Mutations of a helical minibinder against a Solitalea YdeI/OmpD-associated protein

The starting design is a 66-residue minibinder whose two helices, joined by a short loop, both lie against the target, a bacteriocin-protection (YdeI or OmpD-associated) protein from Solitalea. All structures and binding effects described here are computational predictions, not experimental measurements.

Target sequence, possibly a single domain: MELLFDKEVLLEKIGGKGGWTIARIDIEKEVNKTFGQVKVKGNIDNYDFAEAHLMPMGNGKLFIPINAGIRKQLKKEVGDWVKITLYKFETSFVVPEMFIECLEDEPEALKQFKSFTDEEQQQYTDWIFSTDIEEAQIERIATAIDYIAKGYRLPKNLLKK

Starting design: SEEEEEELEREIEERLKELVKAFYAVVDELMEEMGGDEGAEVFIELYRRFMIAAYREVRRLRREAQ

This is the structural model for those sequences.
Amino acid sequence: MELLFDKEVLLEKIGGKGGWTIARIDIEKEVNKTFGQVKVKGNIDNYDFAEAHLMPMGNGKLFIPINAGIRKQLKKEVGDWVKITLYKFETSFVVPEMFIECLEDEPEALKQFKSFTDEEQQQYTDWIFSTDIEEAQIERIATAIDYIAKGYRLPKNLLKK
Amino acid sequence: SEEEEEELEREIEERLKELVKAFYAVVDELMEEMGGDEGAEVFIELYRRFMIAAYREVRRLRREAQ
């Protein structure tokens, strides 16, 4: 399992009257973010989870919501510190539904993409989401769809080595 | 021309920065109004819709330049 994060994190409250208890997660390694989210597994103190999502807060920053059930189990609240250990979530390749919806605007692109192998599809999605900047992800989606409509696989100069 | 393509790309970058900023202003309002458990599900759906809409805006801008 690939370790992504292992730090003590301050529990914070964000949002006004509604209030969200969160832990901020700064992952130094670039990871693929599907819809700005990163799938992880790990633990918060002694609370273990098999799957969770890190959520975006802009400019590549991520957080994990710490719901009331977790806080009750840990006997922790805003202002307390927790130890968070996160590993990369291992899963089969799945094309993000959002990307499929964008492809649907271009029926030829959708047709071509569906004819690609799993590896060819993954090369595009990996490139699109390898940056943590939303603006860049959006531009890459548009460029990818134009290339796919022409039947192109991801250009080799954009593959990660 | 290369100058026109560079200007378009800069315009797209500025537009996307405005859209992302506006989206996170909506997220701030969501966080003000909803508890974290319910708000997280709404946020996920809003993020998905935002990304699709932003893609459509880039697509529109690039096609108008053609």

Binder helix 1 runs along target E134, E135, I138 and E139 and reaches target W20 near the connecting loop. Helix 2 returns across target M55 and P56, covers a largely nonpolar surface that includes M98, C102, I138 and A142, and presents arginines to target E101, D105 and E106. Each mutant is made from and compared with the reference, meaning the best design so far, initially the starting design.

(1) Y24R, R48E and R63E together lower the predicted affinity. Binder Y24 hydrogen-bonds to target E134 and the G58 backbone while resting on M57, whereas arginine only grazes M57. The charge reversals remove salt bridges to target E101 and E106 and leave binder E63 near a like charge. Any of these losses could contribute.

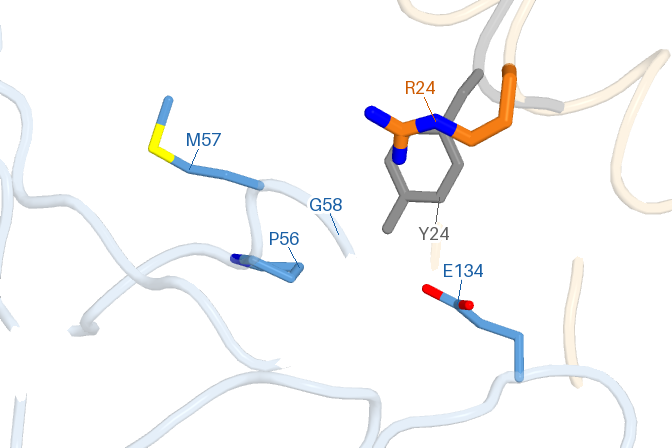
Y24R beside target M57, G58 and E134, with the old side chain in gray, the new one in orange and target residues in blue. Throughout, dashed lines are the polar contacts of just the one model drawn; the text counts only contacts that most of the models share.

(2) With A40L and Y55K, the design is a far poorer predicted binder. Binder L40 leaves target M55 for F63 and P65. Binder K55 gains salt bridges to target D105 and E106 but loses the tyrosine's contact with I141, and nearby binder I52 slips off target E101 and C102. The new ion pairs may be poor compensation for an aromatic ring on this nonpolar patch, although A40L could share the cost.

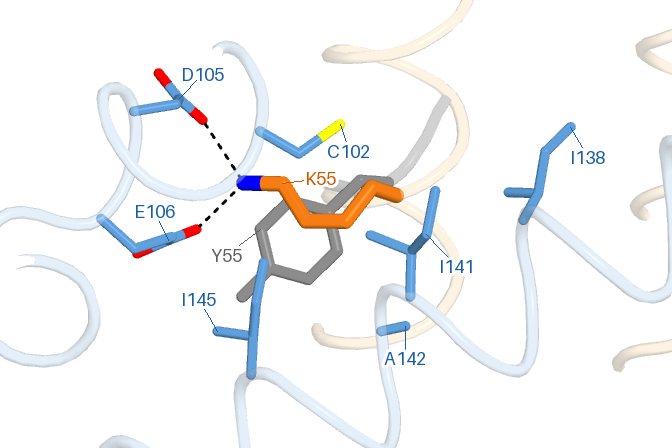
Y55K among target C102, D105, E106, I141, A142 and I145.

(3) The mutant carrying G36H, Y55R and R62F is much less likely to bind, by the model. It adopts a different pose, in which binder R55 pairs with target E135 and E139 instead of covering C102, I141, A142 and I145. The hydrogen bond from binder R62 to target T143 is gone, and neither H36 nor F62 of the binder finds a stable partner. One reading is that the tyrosine helps hold helix 2 in register.

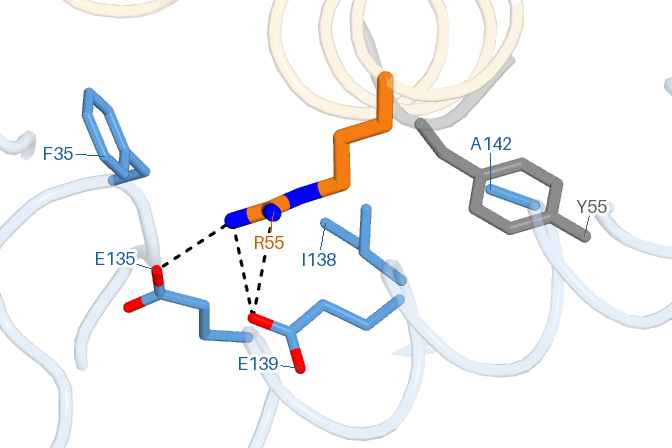
Y55R near target E135, I138 and E139, with the old binder laid onto the new pose.

(4) For L16M, R48D and F50E, predicted affinity is far lower. Binder M16 keeps target I138 and E139 but loses E135, and binder D48 cannot form the salt bridge to target E101. Binder F50 only brushes target I138, so its replacement costs little direct contact. The added carboxylates probably suit this acidic surface badly, but their effect is not separated from that of L16M.

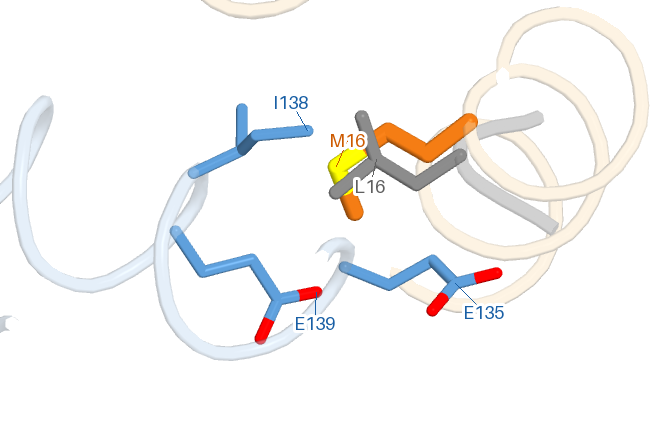
L16M with target E135, I138 and E139.

(5) Combining E13N, L16W and A54L gives a much poorer predicted binder. Binder W16 hydrogen-bonds to target E139 but gives up I138, which binder L54 touches as the alanine does. Binder N13 remains peripheral, and binder Y24 loses its hydrogen bond to target G58. Enlarging two side chains that meet target I138 may disturb how the helices sit.

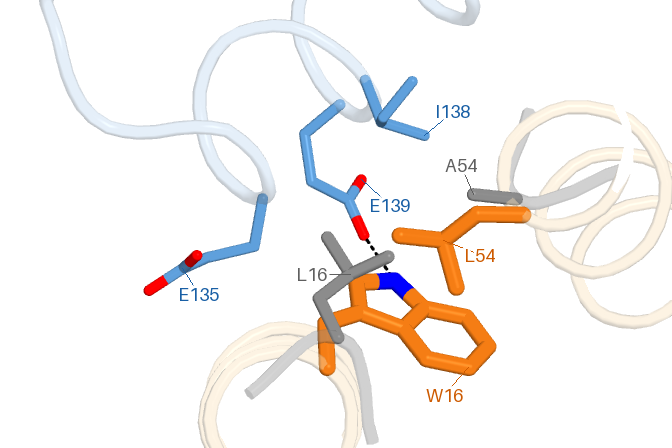
L16W and A54L around target E135, I138 and E139.

(6) G39D and F43Y together raise the predicted affinity. Binder Y43 retains the phenylalanine's contacts with target W20, M55 and P56, adds F63, and hydrogen-bonds to the P56 backbone. Binder D39, like the glycine, only skims target W20, but the loop's contacts shift: binder G35 and E38 now bond to the backbone of target G18 and T21, respectively, while binder M34 loses its bond to W20. The tyrosine hydroxyl is a plausible source of the gain, as is the loop. This mutant becomes the reference.

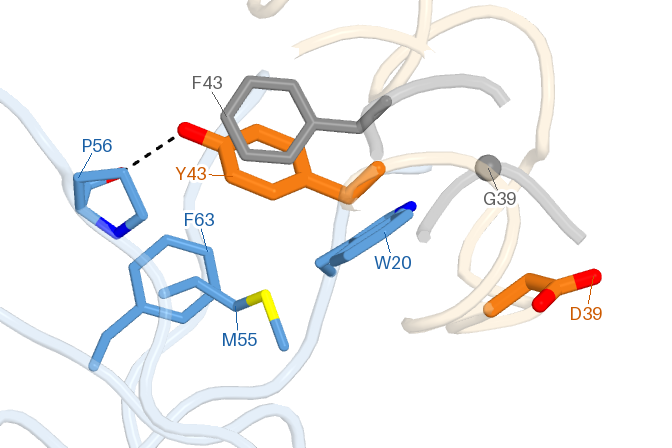
F43Y and G39D with target W20, M55, P56 and F63.

(7) G35H with Y47L makes the design far less likely to bind, by the model. The mutant cannot be placed reliably on the target, so its contacts are unknown. In the reference, binder G35 forms a backbone hydrogen bond with target G18, and binder Y47 lies against target F35 and P56 while bonding to E134. The loop may need glycine's flexibility, the interface may need the tyrosine, or both.

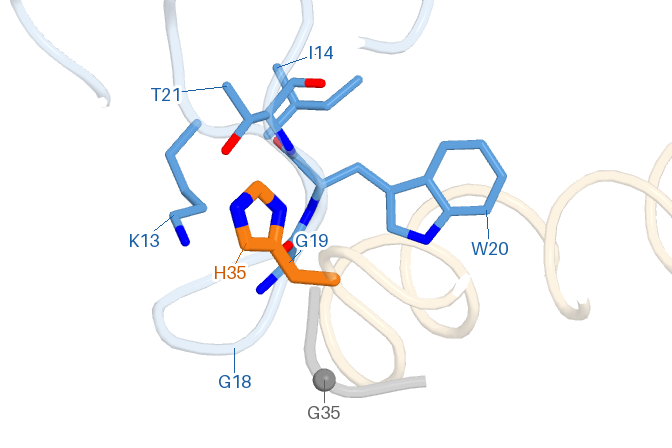
G35H near target G18, G19 and W20, with the mutant laid onto the earlier design's pose.

(8) The mutant carrying E13F, K17R and I44F is a better predicted binder. Binder F13 rests on target E135 and E139, replacing a glutamate that hardly engages them, which plausibly adds packing and removes an unfavorable charge. Binder R17 keeps the lysine's contact with target E135. Binder F44 no longer touches target Q37 but stays on H53 and M55, both suitable partners for an aromatic ring. All three mutations pass into the new reference.

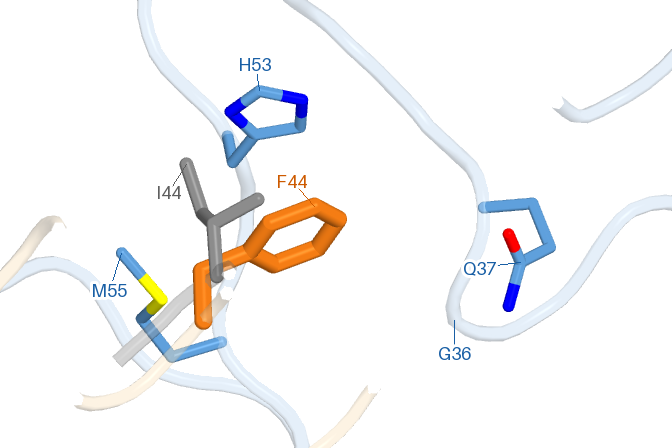
I44F beside target Q37, H53 and M55.

(9) With E32R and G36S, predicted affinity is essentially unchanged. Binder residue 32 touches target G15 with either charge, and binder S36 loses only the glycine's faint contact with target G19 and W20. These positions appear to tolerate the substitutions, and the reference is retained.

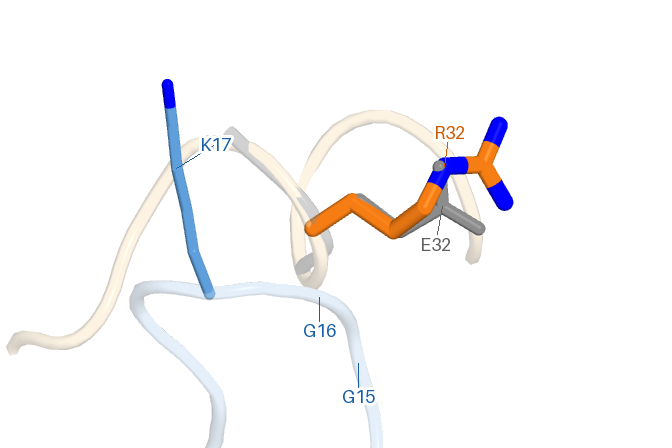
E32R next to target G15, G16 and K17.

(10) S1N, F44I and R49A yield a poorer predicted binder. Binder positions 1 and 49 have no lasting contact with the target before or after mutation. Binder I44 keeps target M55 but loses H53. This agrees with mutant 8 in suggesting a preference for phenylalanine, though indirect effects of the other mutations remain possible.

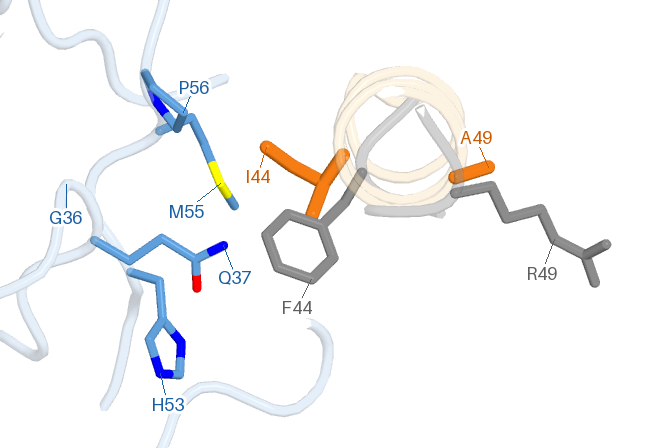
F44I and R49A, shown with target Q37, H53, M55 and P56.

(11) After R17Y and Y43F, the design is less likely to bind, by the model. Binder Y17 contacts target E135 just as the arginine does. Binder F43 stays on target M55 and P56 but loses both F63 and the hydrogen bond to the P56 backbone. Removal of the hydroxyl is therefore the likelier cause, consistent with mutant 6.

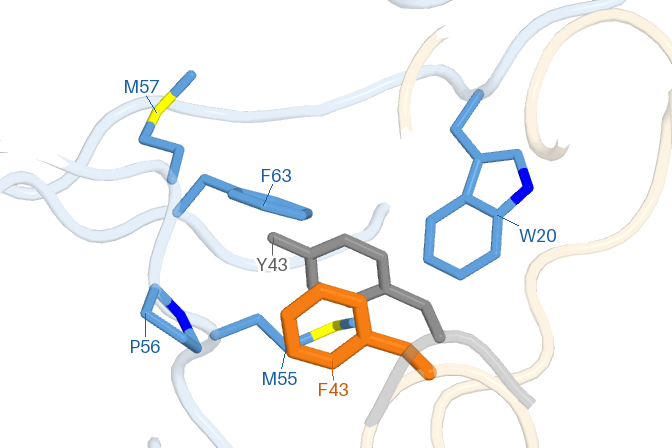
Y43F against target M55, P56 and F63.

(12) A40Q, Y47F and R62M give a lower predicted affinity. Binder Q40 still meets target M55 and P65, and binder F47 still meets target P56 and E134. Since binder Y47 makes no hydrogen bond to the target in this reference, the clearest loss at a mutated site is the bond from binder R62 to target T143, which methionine does not replace.

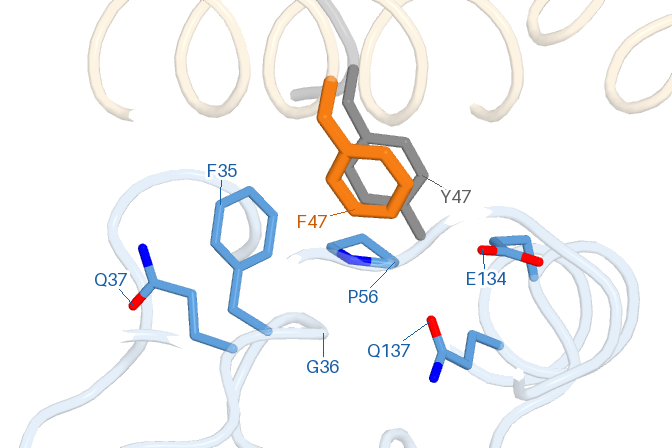
Y47F with target F35, P56, E134 and Q137.

(13) The combination of E32H, Y43F and R63F is a poorer predicted binder. Binder H32 gains hydrogen bonding to the backbone of target G15. However, binder F43 again lacks the bond to target P56, R63F removes the salt bridge to target E106, and binder R62 releases target T143. These losses seem to outweigh any gain from the histidine.

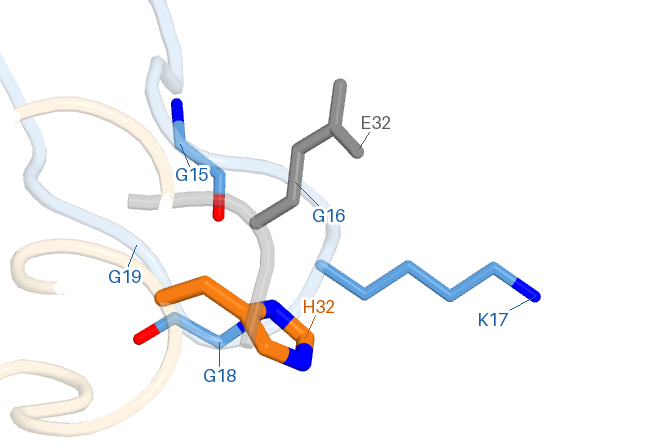
E32H alongside target G15 through G19.

(14) For G36P with I52V, predicted affinity is lower. Binder V52 contacts target M98, E101 and C102, as the isoleucine does, and binder P36 only grazes target G18, so these contacts do not explain the result. A stiffer loop or a shorter side chain might shift helix 2, since binder A40 and R62 lose target P65 and T143, respectively.

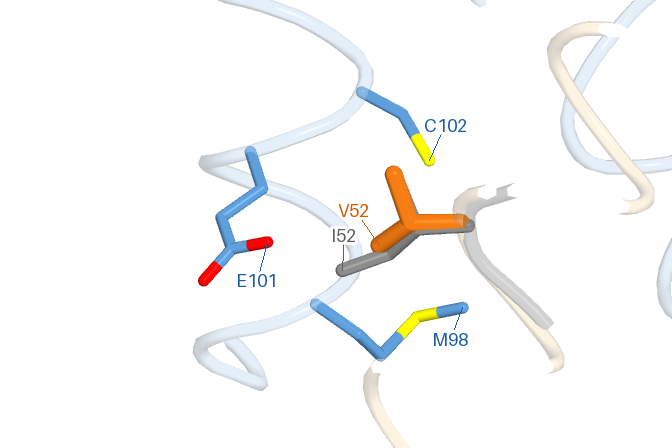
I52V facing target M98, E101 and C102.

(15) With L16E, A40S and R63N, the mutant is much less likely to bind, by the model. Binder E16 sets a charged side chain against target I138 and close to the like charge of E139, which binder F13 no longer touches. Binder S40 loses target P65, and binder N63 forfeits the salt bridge to target E106. A carboxylate at a site both nonpolar and acidic is probably a major liability.

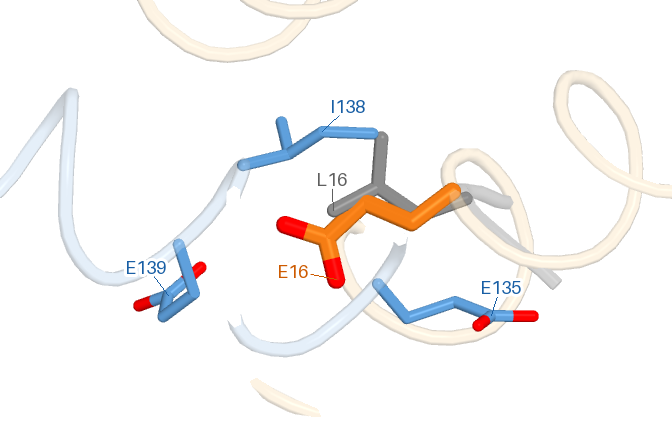
L16E among target E135, I138 and E139.

(16) A40L and R62H make a poorer predicted binder. Binder L40 keeps the alanine's partners, target M55 and P65, while binder H62 no longer bonds to target T143. Binder V58 also loses target A142, and binder R63 loses its salt bridge to target E106. The end of helix 2 appears to loosen, although either mutation could be responsible.

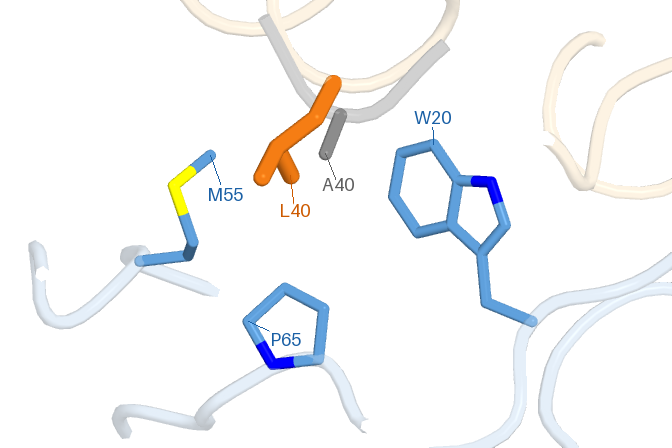
A40L near target W20, M55 and P65.

The best design overall is mutant 8, which carries E13F, K17R, G39D, F43Y and I44F. Its predicted affinity is higher than that of the starting design, and its interface is modelled with confidence.

Final design: SEEEEEELEREIFERLRELVKAFYAVVDELMEEMGGDEDAEVYFELYRRFMIAAYREVRRLRREAQ

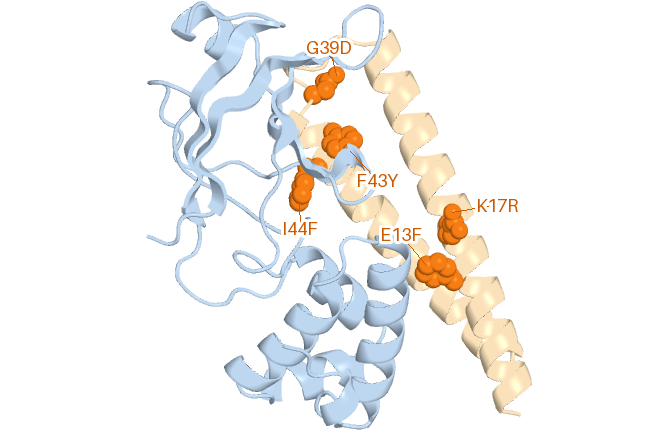
The final complex, with the target in pale blue, the binder in pale orange and side chains that differ from the start as orange spheres.

The predictions favor a binder that brings aromatic side chains to the target strand around H53, M55 and P56: tyrosine at binder position 43, where it bonds to the target backbone, phenylalanine at 44, and the retained tyrosines at 24 and 47. On the target's helices, they favor binder F13 and L16 against target E135 and E139, and binder I52 and Y55 over the nonpolar surface formed by target M98, C102, I141 and I145. Around this core, arginines at binder positions 48, 56, 59 and 63 complement target E101, D105 and E106, and binder R62 bonds to target T143.

The changes to avoid in the binder are acidic residues at 16, 48 or 63, lysine or arginine in place of Y55, other replacements of L16, and loss of the Y43 hydroxyl or the arginines at 62 and 63. Binder G35 and A40 are also best retained. Because every mutant combines several mutations, these preferences are inferences, firmest where the same pattern recurs.